# Nanobody mutations against a gammaproteobacterial anti-sigma-factor antagonist

A methionine begins the target chain and marks one end of the site considered here, which spans the first strand, a nearby helix and adjoining loops. The target was an anti-sigma-factor antagonist from Gammaproteobacteria, possibly a single domain of it, and the binder was a 126-residue nanobody. All structures and effects on binding were computed, and none was checked by experiment.

Target sequence: MTIKISGRFDFSKHQDFINAYKAYPKGEMGFVVDLAEAEYMDSSAMGMLLQLREHSSKVKDSVVLANGNDAINEILKIANFGKLFLIK

Starting nanobody: QVQLQESGGGLVQAGGSLTLSCAVSGLIPDIVATGWFRQAPGKEREFVAAIKSSDGSTYYTDSVKGRFTISRDNAKNTVFLQMNSLKPEDTAVYYCAARSVEIDVPPSVPELYAYWGQGTQVTVSS

Residues are numbered sequentially along each chain, not by an antibody scheme. On the target, M1 to I5 lay in the strand, Q15, D16, F17, N19, A20 and A23 in the helix, and S6, S12, K13 and Y24 in loops. Every mutation was made in the nanobody, and each round was compared with the template, the best design up to that point. The starting design had no reliably modeled binding position.

## Round 1: D30W+R99H

D30W in CDR1 and R99H in CDR3 together ranked worse than the starting design, which remained the template. Each replaced a charged side chain with a ring. Neither design docked convincingly, so contacts could not explain the difference.

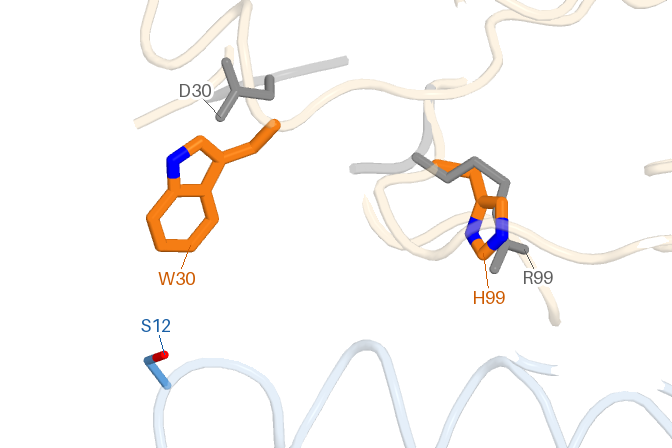
D30W+R99H near target S12, with the old binder laid onto the new pose, old side chains in gray, new ones in orange and target residues in blue. Throughout, dashed lines are the polar contacts of just the one model drawn; the text goes by what most predictions agree on, which may be fewer bonds.

## Round 2: I103L

I103L, in CDR3, outperformed the template in silico and was kept. The nanobody now took a defined position, with L103 resting against target M1 and I3 on the strand and A20 on the helix. Leucine branches farther from the backbone than isoleucine, which may have suited this nonpolar patch.

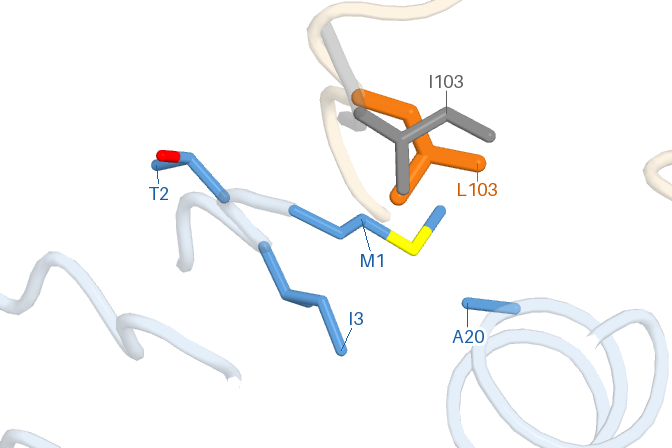
I103L with target M1, T2, I3 and A20.

## Round 3: P29S+S100V

The combination of P29S in CDR1 and S100V in CDR3 was predicted to bind far worse and was discarded. In the template, S100 hydrogen-bonded to target D16 through both backbone and side chain, while P29 had no consistent contact. The variant could not be placed reliably. Valine's lack of a hydroxyl was a plausible cause, although losing the rigid proline may also have mattered.

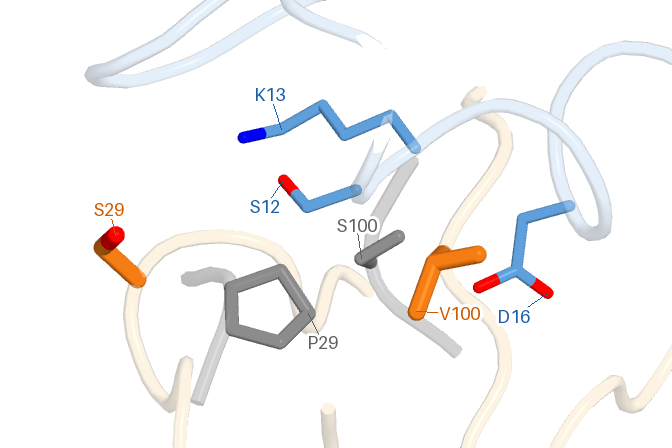
S100V+P29S with target S12, K13 and D16, the variant laid onto the earlier design's pose.

## Round 4: V101I+Y113L

V101I+Y113L, both in CDR3, ranked better and became the template. I101 lay against target I3, K13 and D16, as valine had, and L113 only grazed D16 and N19, like the tyrosine before it. A hydrogen bond from binder D104 to target T2 was lost. Isoleucine's extra carbon may have filled the space between strand and helix more fully, but neither mutation was tested alone.

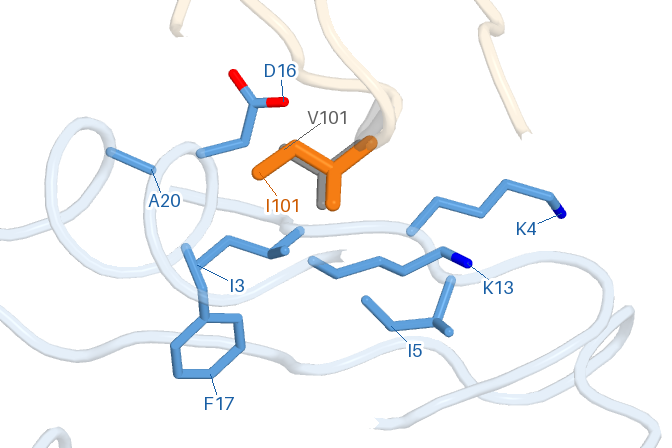
V101I with target I3, K4, I5, K13, D16, F17 and A20.

## Round 5: L103F

L103F was expected to hurt binding and was not retained. The CDR3 phenylalanine touched target M1, I3 and A20, whereas leucine in this template touched I3 and A20. Binder I101 exchanged its contact with target I3 for I5 and F17, and binder D30 lost its salt bridge to target K13. The bulky ring appeared to fit only by displacing its neighbors.

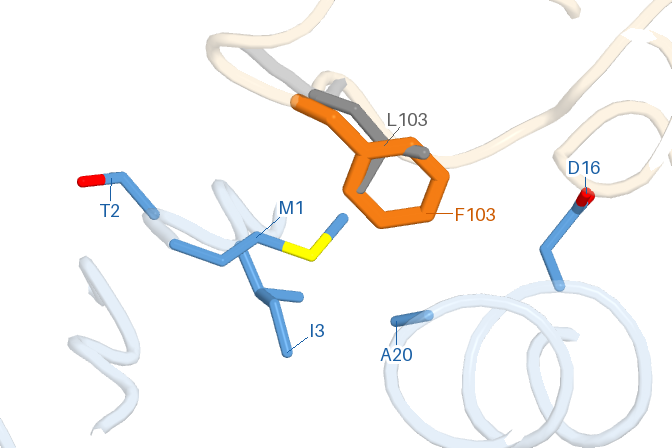
L103F with target M1, T2, I3, D16 and A20.

## Round 6: E102I+L113S

With E102I+L113S in CDR3, the design ranked far worse, and the template stood. E102 had formed a backbone-to-backbone hydrogen bond with target K4 and lain against that lysine, a favorable neighbor for an acid. L113 had only brushed target D16 and N19. The variant had no dependable binding position, and the loss could not be assigned to either mutation.

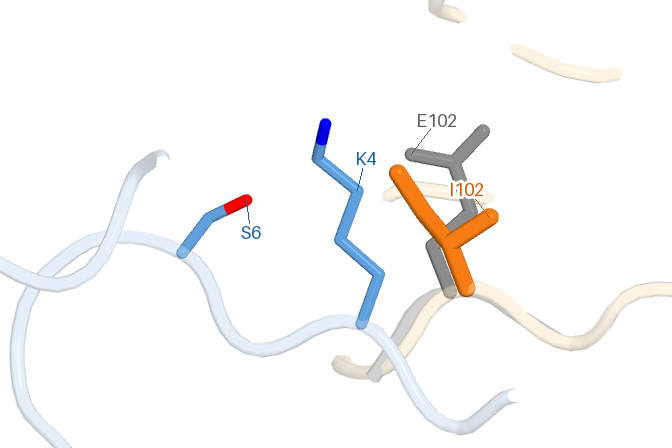
E102I with target K4 and S6.

## Round 7: S100D+D104N

The CDR3 pair S100D+D104N underperformed in silico and was dropped. D100 kept the backbone hydrogen bond to target D16 and touched K13, but it replaced serine's side-chain bond with a negative charge close to D16. N104 preserved the aspartate's contacts with target T2 and added a bond between the backbones. Charge repulsion at position 100 was therefore the likelier explanation.

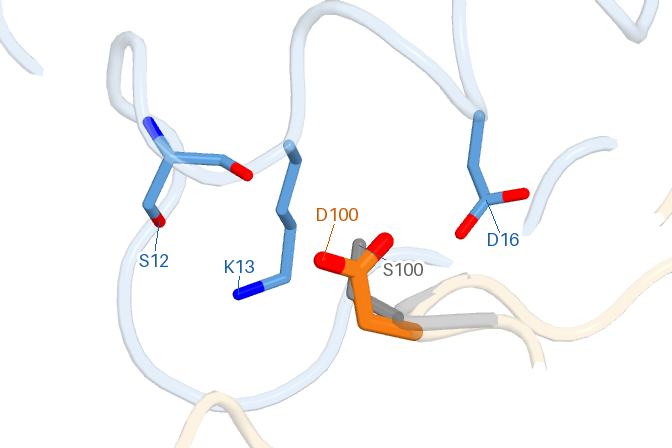
S100D with target S12, K13 and D16.

## Round 8: L112Q

L112Q, in CDR3, was expected to give a stronger binder and was carried forward. Leucine had only skimmed target D16, N19, A20 and A23. Glutamine hydrogen-bonded to the backbone of A20 and settled against A23, suggesting that the end of the helix suited a long polar side chain. At the strand, binder D104 gained a backbone-to-backbone bond with target T2, and binder V105 met target M1.

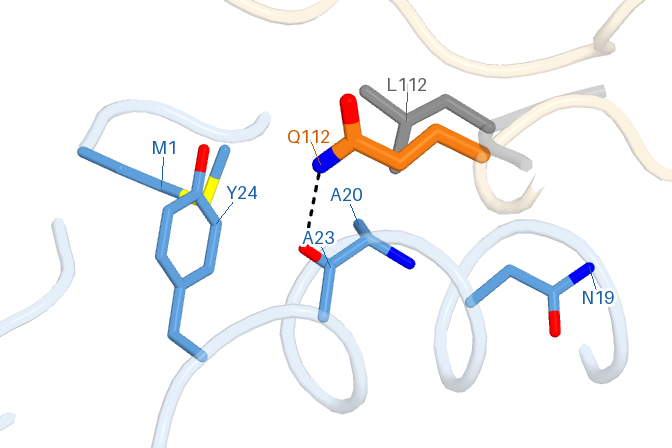
L112Q with target M1, N19, A20, A23 and Y24.

## Round 9: A33L+V109I

A33L in CDR1 with V109I in CDR3 was predicted to bind better, and both entered the template. Position 33 had no lasting target contact before or after, while I109 just reached target Y24, which valine had not. So small a change at the interface explained little. The larger nonpolar side chains may instead have supported the nanobody's loops.

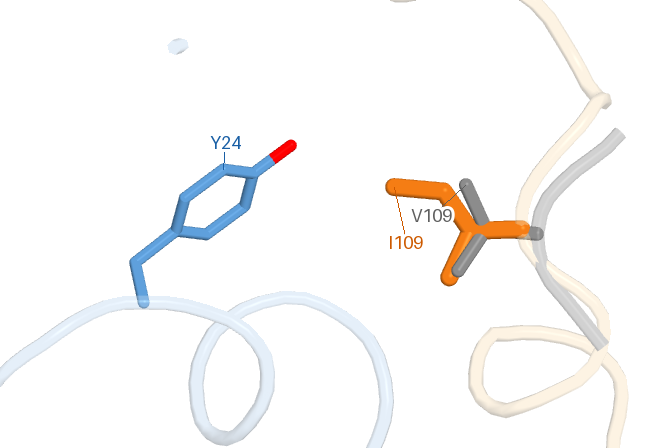
V109I with target Y24.

## Round 10: S100D+D104E

S100D+D104E, in CDR3, ranked far below the template and was set aside. D100 again brought a like charge close to target D16. The longer E104 stayed hydrogen-bonded to target T2 but lost the aspartate's side-chain bond to the T2 backbone and its contact with M1. Binder I101 and V105 also parted from target I3 and M1, respectively. Both mutations could have contributed.

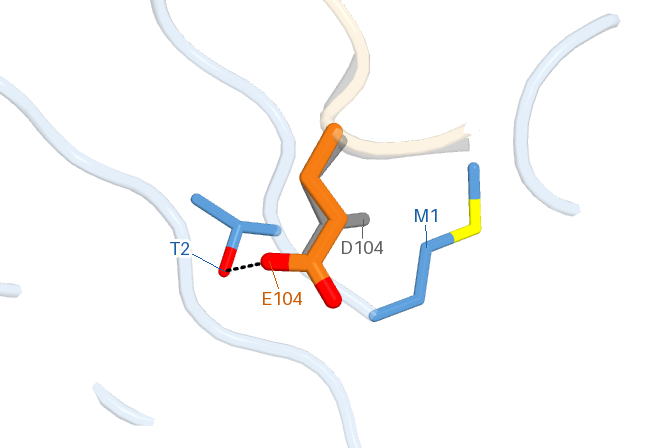
D104E with target M1 and T2.

## Round 11: L103T+E111R

A much weaker binder was expected from L103T+E111R in CDR3, and neither mutation was kept. The smaller, polar T103 retained target M1 and A20 but missed I3. R111 formed a backbone hydrogen bond to target N19, which glutamate had merely grazed. Binder D30, R99 and I101 gained contacts with target G7, D16 and I5, respectively, but binder D104 lost much of its hold on target T2. A loosened strand interface may have outweighed the gains.

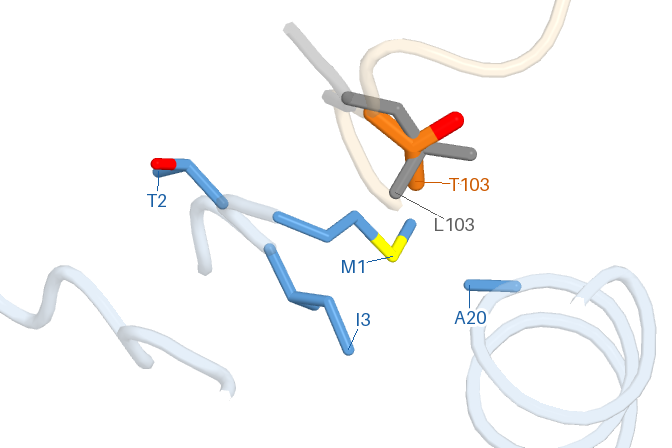
L103T with target M1, T2, I3 and A20.

## Round 12: D104F

D104F was predicted to bind far worse, leaving the template unchanged. The CDR3 aspartate had touched target M1 and hydrogen-bonded to both the backbone and side chain of T2. Phenylalanine leaned on T2 and K4 without any of those bonds, and binder V105 lost target M1. Nonpolar bulk seemed a poor substitute for polar pairing at this strand edge.

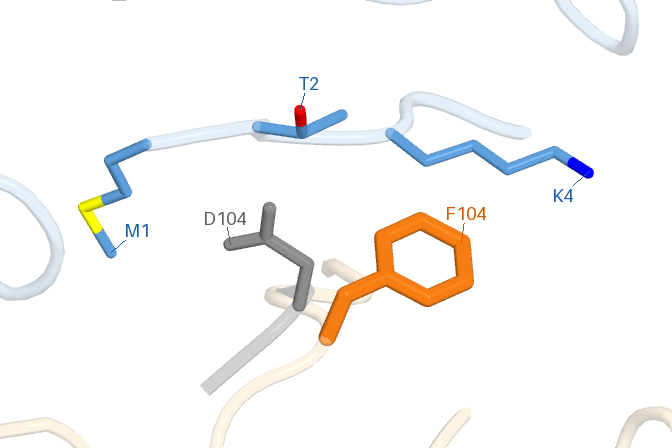
D104F with target M1, T2 and K4.

## Round 13: Q112S

Q112S, in CDR3, underperformed by a wide margin in silico and was rejected. In this template, Q112 hydrogen-bonded to target Y24 as well as the A20 backbone, and touched A23. Serine, apparently too short for these contacts, only brushed N19. Binder A114 moved from target Q15 and D16 to N19, binder Y115 took up Q15 and D16, and binder V105 left target M1.

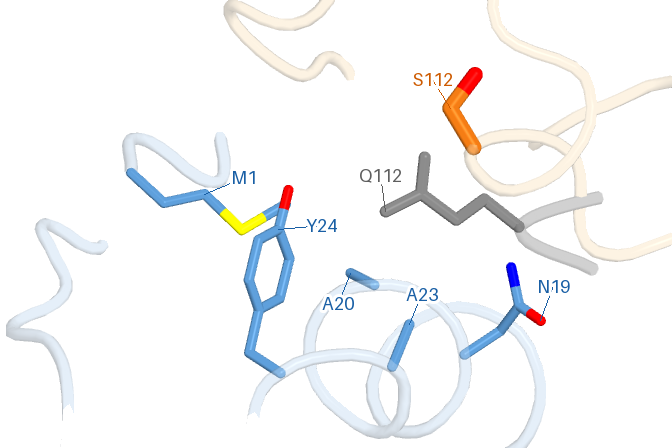
Q112S with target M1, N19, A20, A23 and Y24.

## Round 14: I109T

I109T ranked far worse, so isoleucine stayed at this CDR3 position. Threonine gave up only a faint contact with target Y24. However, binder D104 and V105 both lost target M1, and binder Q112 lost its bond to the target A20 backbone. These indirect losses suggested that a large nonpolar residue here helped hold the loop in shape.

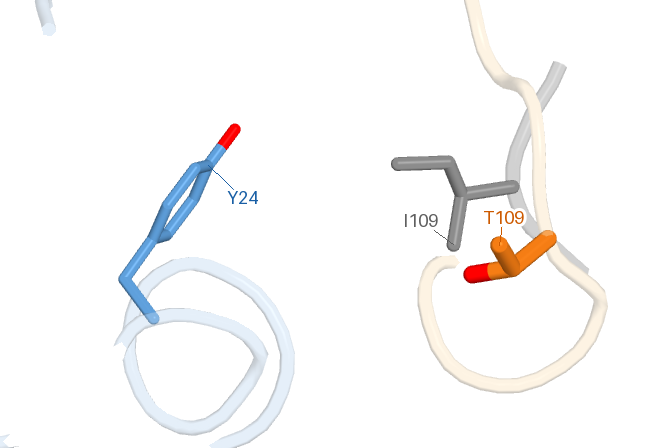
I109T with target Y24.

## Round 15: Q112V

The CDR3 mutation Q112V was expected to hurt binding greatly and was not adopted. With no polar group, valine could not reproduce glutamine's hydrogen bonds to target A20 and Y24. It made only glancing contact along the helix, much as the original leucine had, and binder I101 lost target I3.

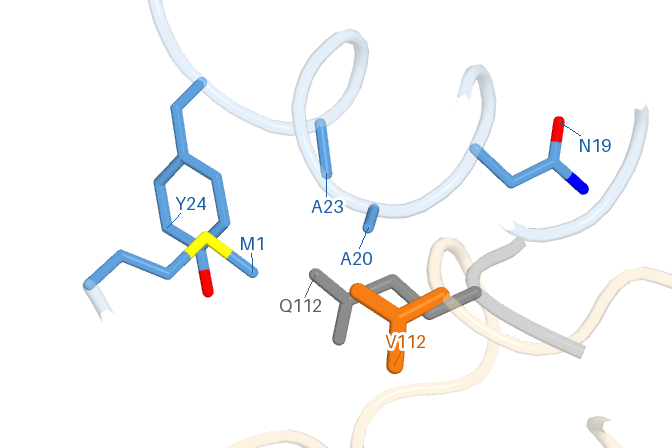
Q112V with target M1, N19, A20, A23 and Y24.

## Round 16: D104A

D104A, in CDR3, was predicted to bind much worse and was discarded. Alanine still touched target T2 and kept the bond between the backbones, but the side-chain hydrogen bonds and the M1 contact disappeared. Because alanine added no bulk, this pointed to the value of the aspartate side chain itself.

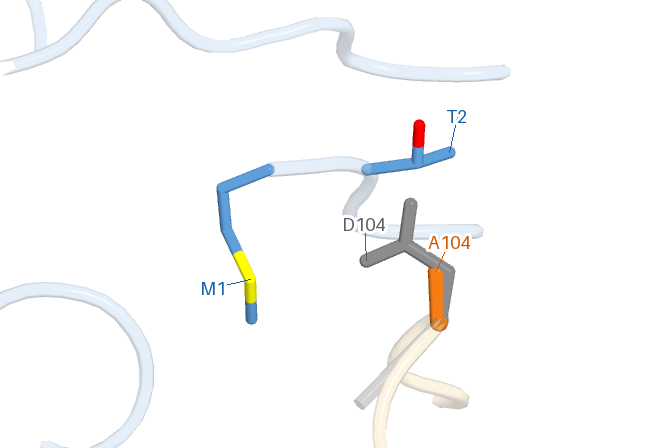
D104A with target M1 and T2.

## Round 17: Q112M

Q112M ranked worse, and CDR3 kept its glutamine. Methionine, similar in length, rested on target A20 but formed neither of the amide's hydrogen bonds. Binder R99 reached target D16 and binder Y115 bonded to the target S12 backbone, while binder D104 lost bonds to target T2 and binder V105 lost target M1. Length without polarity appeared insufficient.

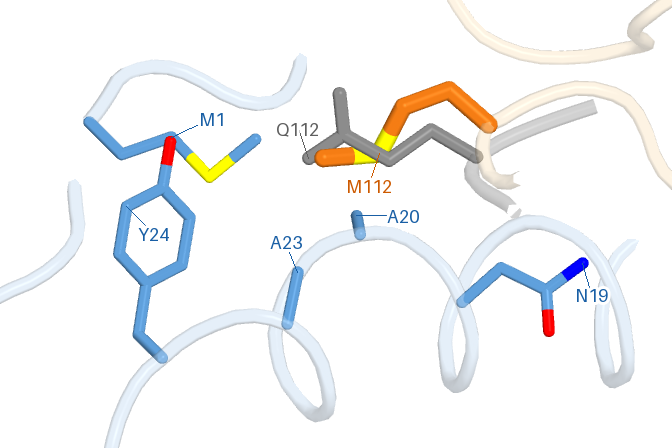
Q112M with target M1, N19, A20, A23 and Y24.

## Round 18: D30S

D30S, in CDR1, outperformed the template in silico and replaced it. The aspartate had formed a salt bridge with target K13, whereas serine had no persistent target contact. The contacts did not explain the gain, although exposed salt bridges often contribute little because both charges must shed water to pair.

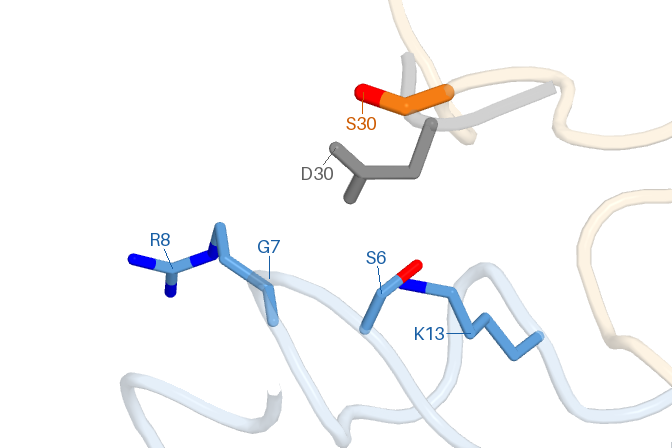
D30S with target S6, G7, R8 and K13.

## Round 19: L103V

L103V was expected to yield a far weaker binder and was not kept. The shorter CDR3 side chain retained target I3 but no longer reached M1 or A20. Binder D104 also lost target M1, and binder Q112 lost its A20 backbone bond and A23 contact. Like isoleucine and threonine, valine branches next to the backbone, a shape that seemed ill suited to bridging strand and helix.

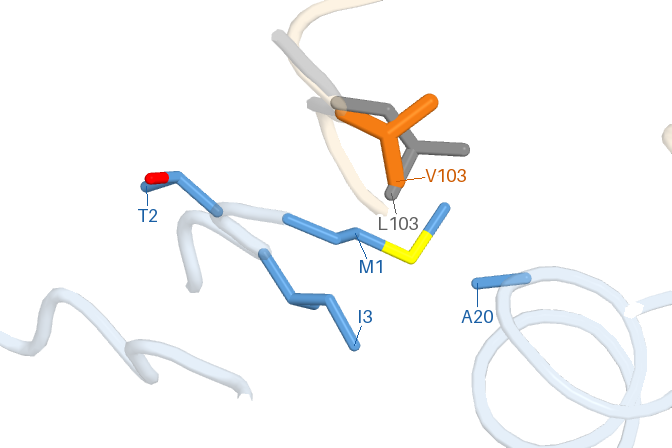
L103V with target M1, T2, I3 and A20.

## The best design and what the target favors

The best design was that of round 18, carrying D30S+A33L+V101I+I103L+V109I+L112Q+Y113L. It ranked far better than the start and had a confidently predicted interface.

Final nanobody: QVQLQESGGGLVQAGGSLTLSCAVSGLIPSIVLTGWFRQAPGKEREFVAAIKSSDGSTYYTDSVKGRFTISRDNAKNTVFLQMNSLKPEDTAVYYCAARSIELDVPPSIPEQLAYWGQGTQVTVSS

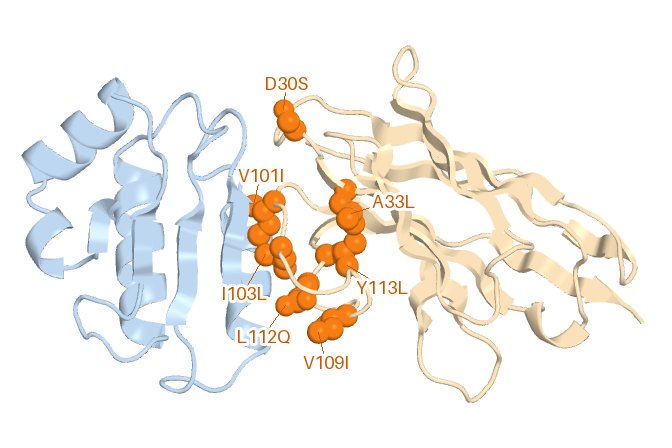
The whole final complex, with the target in pale blue, the binder in pale orange and side chains that differ from the start as orange spheres.

The predictions favored an interface carried by CDR3, with CDR1 adding a contact between binder P29 and target S12. Along the target strand, the backbones of binder E102 and D104 paired with target K4 and T2, and binder V105 covered target M1. Position 104 did best with a short, hydrogen-bonding aspartate. Between strand and helix, the models favored aliphatic side chains: I101 against target I3, I5, K13 and D16, and especially L103 across target M1, I3 and A20.

On the helix, polar partners were preferred. The hydroxyl of binder S100 and the backbones of S100 and A114 bonded to target D16, and the long amide of binder Q112 reached target A20 and Y24. Isoleucine at 109 seemed to support the loop, and position 30 needed no salt bridge.

The predictions argued against aromatic or beta-branched residues at 103, nonpolar residues at 104, short or nonpolar residues at 112, and threonine at 109. Acid or valine at 100 and isoleucine at 102 also looked unfavorable, although these were tested only alongside other mutations.